A surface that mixes hydrocarbon, aromatic and charged side chains poses a double problem: a partner must shield the nonpolar groups from water while compensating any polar groups it covers. The site on this target, an ArsR/SmtB family transcription factor from Actinomycetes, presented such a mixture across helices and loops. All structures and binding outcomes described here were computed rather than measured, and they may be mistaken.

The target sequence was: MHFIAGDWEQRPGVPQSLIRDRLAAIAEPGRFEMCRHLLGEPITTSELAKRMGVSEPQVSRHLKRLRQVGLVTSRREGRMIYHRLHPQLVLSLGSDVLTAIMR

The starting design, a minibinder of 92 residues, was: SINFLDLSAEEQLEIAEKFLDAGLEKEKEGQGLFVEIVILLVIGATYETVKKNKMSPKAEKLLKRIRKKIGKHSKEAAEIFDILVEQAKEEQ

Co-folded model of the target and the binder:
Amino acid sequence: MHFIAGDWEQRPGVPQSLIRDRLAAIAEPGRFEMCRHLLGEPITTSELAKRMGVSEPQVSRHLKRLRQVGLVTSRREGRMIYHRLHPQLVLSLGSDVLTAIMR
Amino acid sequence: SINFLDLSAEEQLEIAEKFLDAGLEKEKEGQGLFVEIVILLVIGATYETVKKNKMSPKAEKLLKRIRKKIGKHSKEAAEIFDILVEQAKEEQ
Repeated sequence: MHFIAGDWEQRPGVPQSLIRDRLAAIAEPGRFEMCRHLLGEPITTSELAKRMGVSEPQVSRHLKRLRQVGLVTSRREGRMIYHRLHPQLVLSLGSDVLTAIMR
Repeated sequence: SINFLDLSAEEQLEIAEKFLDAGLEKEKEGQGLFVEIVILLVIGATYETVKKNKMSPKAEKLLKRIRKKIGKHSKEAAEIFDILVEQAKEEQ
């Protein structure tokens, strides 16, 4: 498990449009399955493609969308690029959605 | 306006459980992927609840109810829930 503990700060409100964009991004079935693989250790595009049984360009397009809404980060380590979910943003999405619904 | 996290821990968990119940009910209509998203959101919300509050006996009962409902749907999701709850308590 690679979730970072320690979100001790009061979080400013997330715009409803960003909440909707994040939900739309993870609701697409391919991207949702990809997020399951991203919950573990950081993983390369090639390994994601292998596990999901899809092409690397397709994986790259999904990752781009997840990065655009801030749910995925990517880091170069040597000659490889590794991807992971942004743990605080993923964990906070639930409370953000529930706050928005309560309004 | 009132944020979800400004409520008491018990209120937060009650709302999260109602949201989970709604998602589980929707699964009976063939919306399986939707329910997985609901479970992810509930896991995240409960993590923040546990991290920011001491868990009263009532809150612990609510946590156990939520965990049980998640586990009936997905053993993997329940294991993730357990890990995150333990981690949140260690961070208090």

This design had no reliably predicted position on the target. Each trial edited the best design so far, called the parent, and was compared with it.

The first trial put tyrosine in place of the binder's Phe4, phenylalanine in place of Leu7 and aspartate in place of Gln87. After these edits, the predicted affinity was about the same. The first two lay in a loop and the third in helix 4, but neither design docked convincingly, so there were no contacts to compare. The starting design remained the parent.

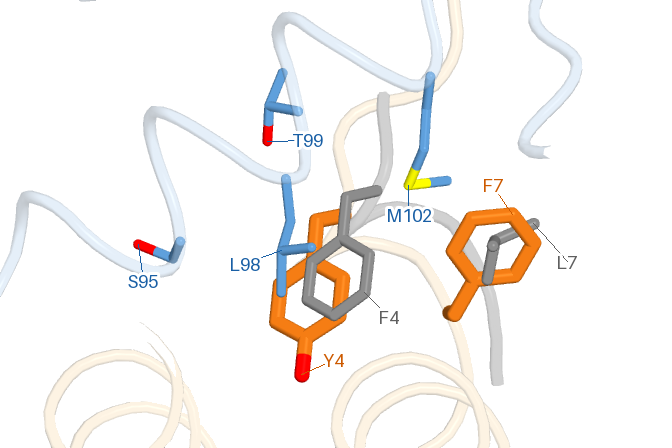
Tyrosine in place of Phe4 and phenylalanine in place of Leu7, with old side chains gray, new ones orange, and target Ser95, Leu98, Thr99 and Met102 blue. These views use one predicted model apiece and draw its polar contacts as dashes; some don't hold up in repeat predictions, and the text doesn't count them.

The binder with aspartate in place of Asn3, aspartate in place of Gly32 and phenylalanine in place of Tyr47 was expected to bind more avidly than the parent. A defined complex emerged. Loop residue Asp3 rested against target Thr99 and formed a salt bridge with target Arg103. In helix 2, Phe47 met target Trp8 and Leu91, nonpolar neighbors suited to a ring without a hydroxyl, while Asp32 made no lasting contact. No single edit could be credited, and all three were carried forward.

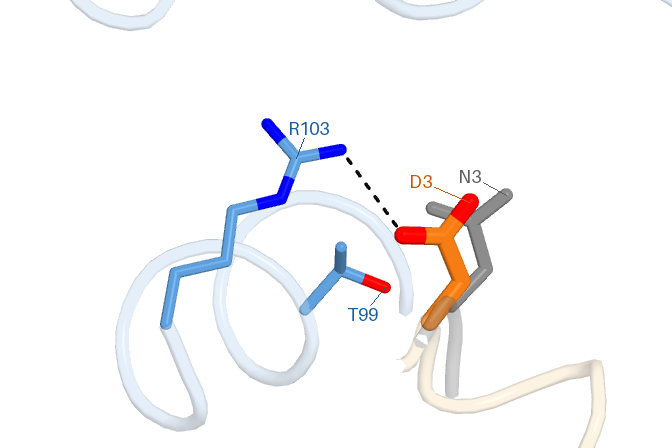
Aspartate in place of Asn3, with target Thr99 and Arg103.

Introducing leucine in place of Phe4, tyrosine in place of Phe19 and leucine in place of Phe47 gave far looser predicted binding. In the parent, Phe4 had lain across target Ser95, Leu98, Thr99 and Met102, with a backbone hydrogen bond to Thr99, and Phe19 of helix 1 had touched target Leu98. The variant no longer docked reliably and was discarded. Smaller side chains at 4 and 47, or a hydroxyl beside a leucine, could each have been responsible.

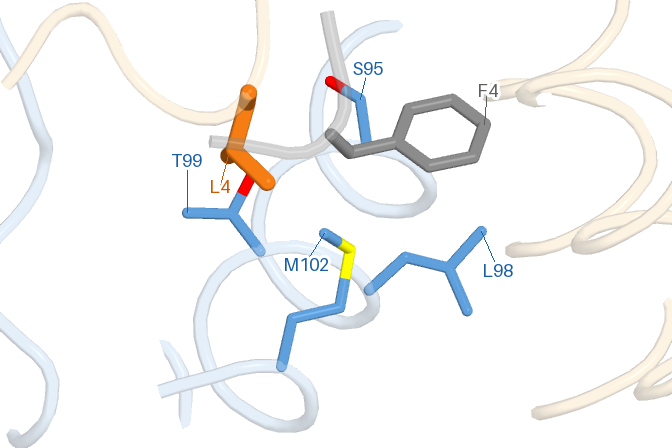
Leucine in place of Phe4, laid onto the parent's pose, with target Ser95, Leu98, Thr99 and Met102.

Once the binder acquired methionine in place of Leu40, the modelled complex was more stable. The leucine, in helix 2, had only grazed target Ile26 and Phe32. Methionine settled against Ile26, and binder Leu33 gained a contact with target Ala27. The longer, unbranched chain probably reached a surface that leucine could not. This variant became the parent.

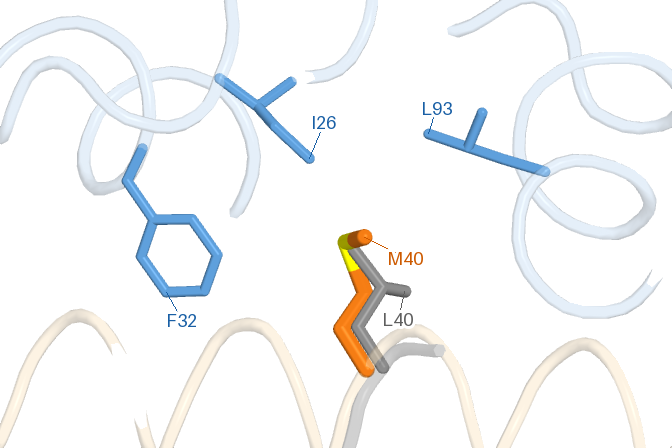
Methionine in place of Leu40, with target Ile26, Phe32 and Leu93.

The variant with asparagine in place of Ile2, serine in place of Gln31 and isoleucine in place of Leu33 was expected to bind more weakly. Isoleucine at 33 kept target Pro29 and Phe32 but lost Ala27, perhaps because its branch lay closer to the backbone. Loop position 31 stayed out of steady contact. Yet Asn2 hydrogen-bonded to target Thr99, which Ile2 had merely brushed, and binder Ile15, Phe47 and Gln87 picked up target Leu98, Trp8 and Ile4, respectively. The contacts thus did not clearly explain the decline, and the parent stood.

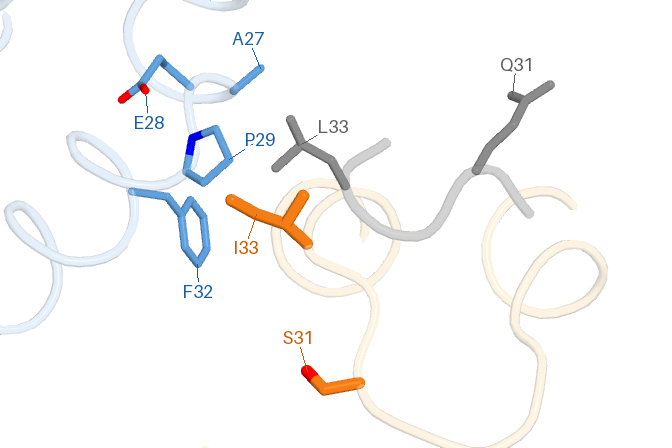
Isoleucine in place of Leu33 and serine in place of Gln31, with target Ala27, Glu28, Pro29 and Phe32.

After aspartate was put in place of Ile83, the computed affinity was much higher. The isoleucine, in helix 4, had found no steady partner, whereas the carboxylate formed a hydrogen bond with target His2. Binder Phe47 also gained contact with target Ala5 and regained Trp8, and binder Leu84 met target Phe3. One polar link may have helped hold the target's N-terminal loop against these nonpolar side chains. The edit was kept.

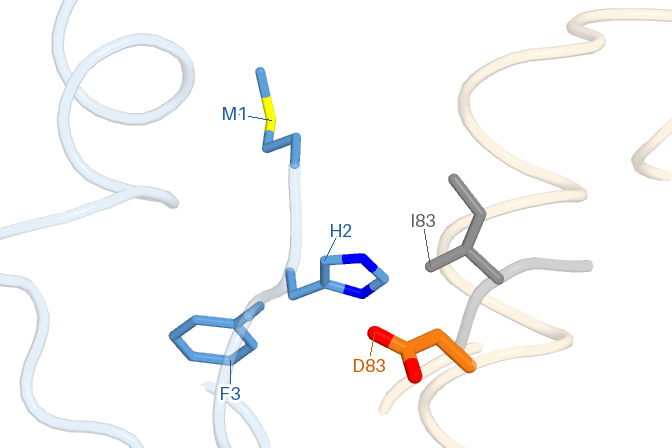
Aspartate in place of Ile83, with target Met1, His2 and Phe3.

The binder with isoleucine in place of Met40 was predicted to bind far less avidly than the parent. Methionine had leaned on target Ile26, and without it no dependable complex formed. Since leucine had also done less well here, reach and flexibility seemed to matter more than hydrophobicity alone. Methionine stayed.

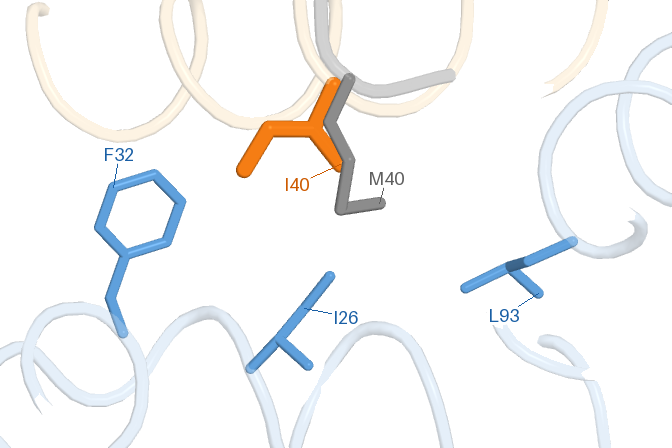
Isoleucine in place of Met40, with target Ile26, Phe32 and Leu93.

Introducing aspartate in place of Ala45, arginine in place of Lys51 and tyrosine in place of Gln87 led to much looser modelled binding. Ala45 had fitted against target Gly94, Lys51 had lain along target Trp8, and Gln87 had hydrogen-bonded to the target backbone at Phe3 and Ala5. The variant had no settled placement and was dropped. Forcing a charge into a methyl group's space was a plausible cause, as was removing the glutamine amide, but the trial did not separate the edits.

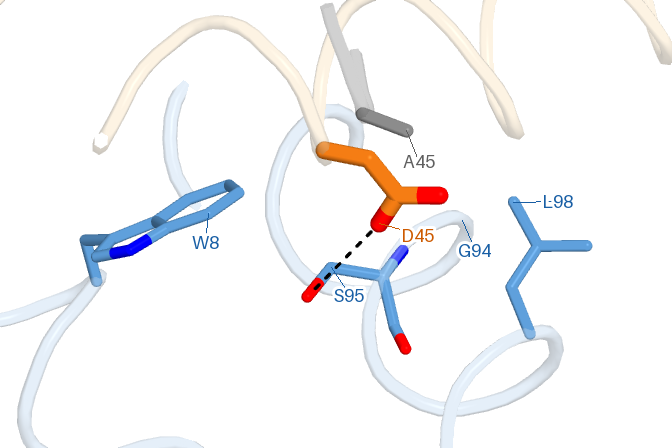
Aspartate in place of Ala45, with target Trp8, Gly94, Ser95 and Leu98.

When the binder took glutamate in place of Asp83, the predicted complex was far less stable. The charge was unchanged, but the longer side chain left target His2 for Met1, touching that residue and bonding to its backbone. Binder Gln87 meanwhile lost its hydrogen bonds to target Phe3 and Ala5. One extra methylene apparently disturbed the alignment of the target's loop, and aspartate was retained.

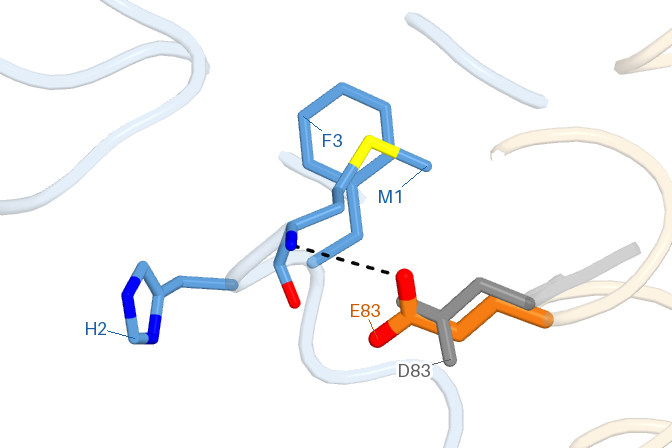
Glutamate in place of Asp83, with target Met1, His2 and Phe3.

The variant with serine in place of Glu48 was expected to bind much more weakly. From helix 2, the glutamate had pressed against target Trp8 and Ser92 while hydrogen-bonding to Ser95. Serine was probably too short to do both jobs. The variant could not be placed with confidence and was set aside.

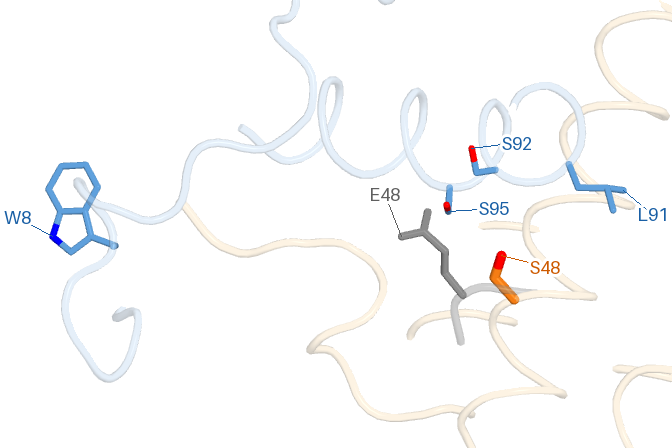
Serine in place of Glu48, with target Trp8, Leu91, Ser92 and Ser95.

With asparagine in place of Asp3, the predicted affinity was about the same. The salt bridge to target Arg103 disappeared, and asparagine only skimmed target Thr99 and Met102. The ion pair therefore seemed to add little in this parent, possibly because the cost of taking both charges from water offset their attraction. Asp3 was left in place.

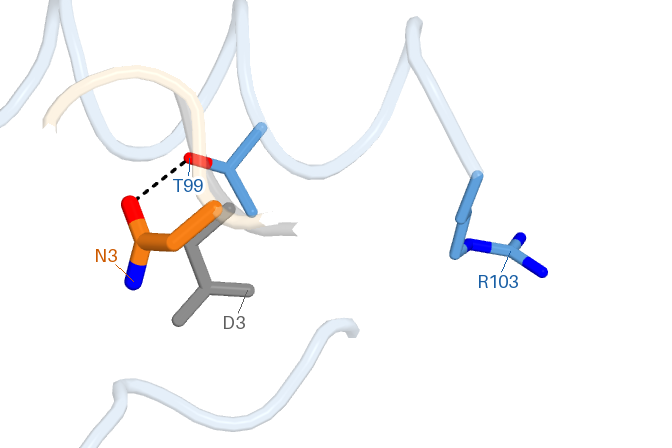
Asparagine in place of Asp3, with target Thr99 and Arg103.

The binder with phenylalanine in place of Gly44 was computed to bind far less avidly. The glycine, in helix 2, had made only glancing contact with target Leu91, which might have suggested a cavity to fill. With the ring added, however, no reliable docking remained. Glycine more likely allowed a close approach that left no room for such bulk, and it was kept.

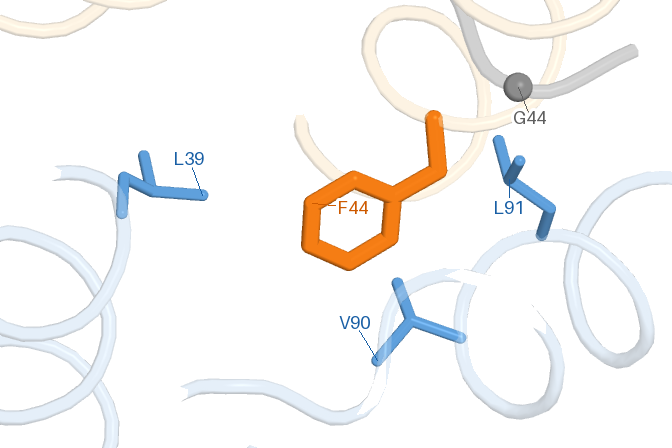
Phenylalanine in place of Gly44, with target Leu39, Val90 and Leu91.

Putting glutamine in place of Leu84 produced far looser predicted binding. The leucine, in helix 4, had nestled against target Phe3 and Leu91, whereas the variant lacked a well-defined complex. An amide between those hydrocarbon side chains would presumably have shed water without gaining hydrogen bonds in return. The parent was unchanged.

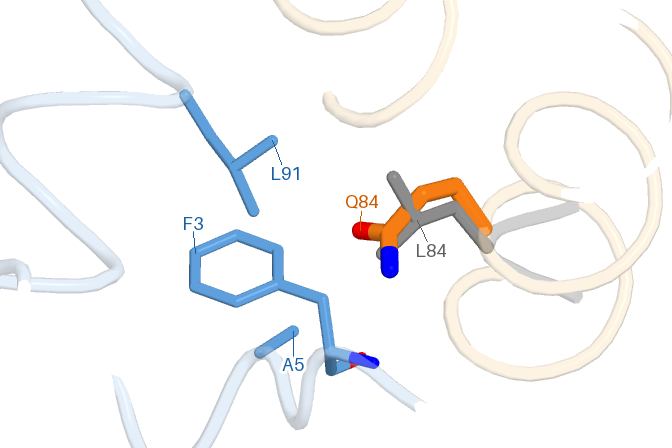
Glutamine in place of Leu84, laid onto the parent's pose, with target Phe3, Ala5 and Leu91.

When the binder acquired asparagine in place of Asp3, proline in place of Ala9 and alanine in place of Glu27, the modelled complex was less stable. Asn3 still touched target Thr99 but lacked the salt bridge, a loss that had been tolerated alone. Positions 9 and 27 made no steady target contact before or after, so the contacts offered little explanation. Both lay in helix 1, whose shape or stability may have changed. None of the edits was kept.

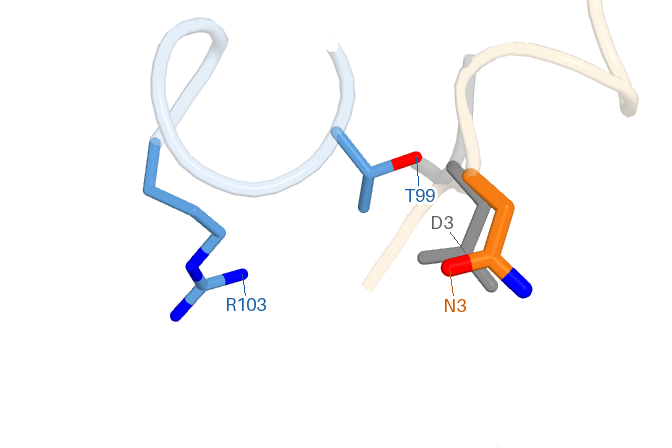
Asparagine in place of Asp3, shown with target Thr99 and Arg103.

The variant with leucine in place of Phe4, aspartate in place of Glu48 and isoleucine in place of Leu84 was expected to bind much more weakly. Each edit preserved chemical class but altered shape, removing the ring beside target Leu98 and Met102, shortening the acid that had reached target Ser95, and moving the branch beside target Phe3. The variant lost its defined position and was rejected. Both trials containing Leu4 had fared badly, although neither isolated it.

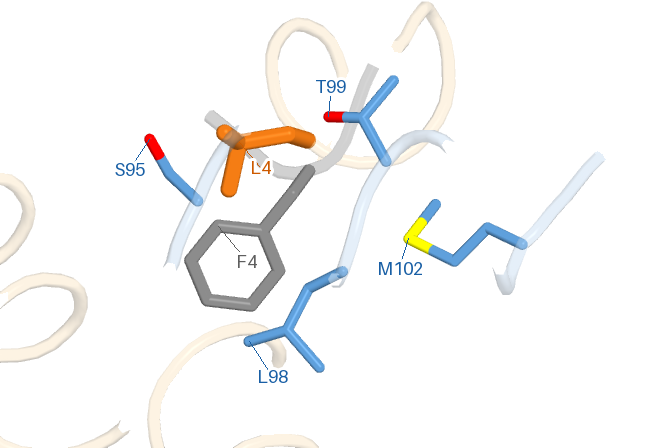
Leucine in place of Phe4, overlaid on the parent's pose, with target Ser95, Leu98, Thr99 and Met102.

After the binder received tyrosine in place of Phe47, glutamine in place of Glu48 and glutamate in place of Asp83, the computed affinity was much lower. Tyr47 kept target Leu91 but lost Ala5 and Trp8. Gln48 only brushed target Leu91, Ser92 and Ser95, and Glu83 had no steady partner. Binder Leu84 also lost target Phe3, and binder Gln87 its bonds to the target backbone, suggesting that the N-terminal loop had slipped away. Glu83 had been very damaging alone, so the share of the other edits was uncertain. The parent was retained.

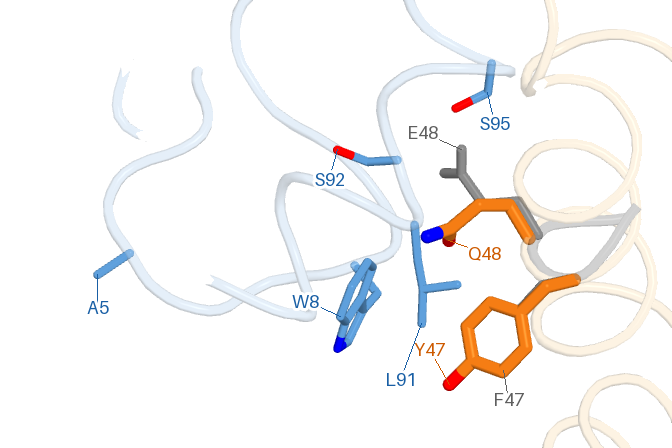
Glutamine in place of Glu48 and tyrosine in place of Phe47, with target Ala5, Trp8, Leu91, Ser92 and Ser95.

The best design overall came from the sixth trial and carried Asp3, Asp32, Met40, Phe47 and Asp83. It had a confidently modelled interface and was predicted to bind far better than the start.

Its sequence was: SIDFLDLSAEEQLEIAEKFLDAGLEKEKEGQDLFVEIVIMLVIGATFETVKKNKMSPKAEKLLKRIRKKIGKHSKEAAEIFDDLVEQAKEEQ

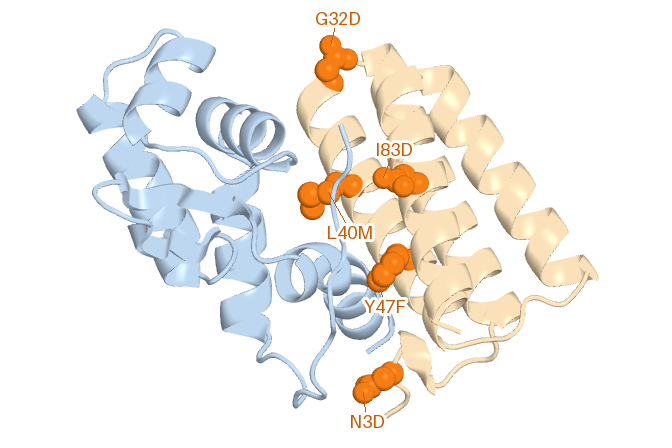
The whole final complex, with the target pale blue, the binder pale orange and the side chains that differ from the start as orange spheres.

The predictions favored a closely fitted nonpolar face on binder helix 2. Leu33, Ile37 and a flexible Met40 covered the target patch around Ile26, Ala27 and Phe32, beside a salt bridge from binder Glu36 to target Arg36. Binder Leu41 met target Leu23, Leu93, Gly94 and Val97, although positions 36, 37 and 41 were never varied. Phenylalanine was preferred at binder positions 4 and 47, facing target Leu98 and Trp8 respectively, on evidence from combined edits only.

Around the target's N-terminal loop, the predictions favored a nonpolar Leu84 on the binder and polar side chains of particular lengths: a short Asp83 for target His2, a longer Glu48 spanning target Trp8 and Ser95, and probably Gln87 for the exposed backbone. The salt bridge at binder position 3 appeared dispensable. They disfavored bulk at binder position 44, branched chains at 40, an amide at 84, a longer acid at 83, a short side chain at 48 and, less certainly, a charge at 45.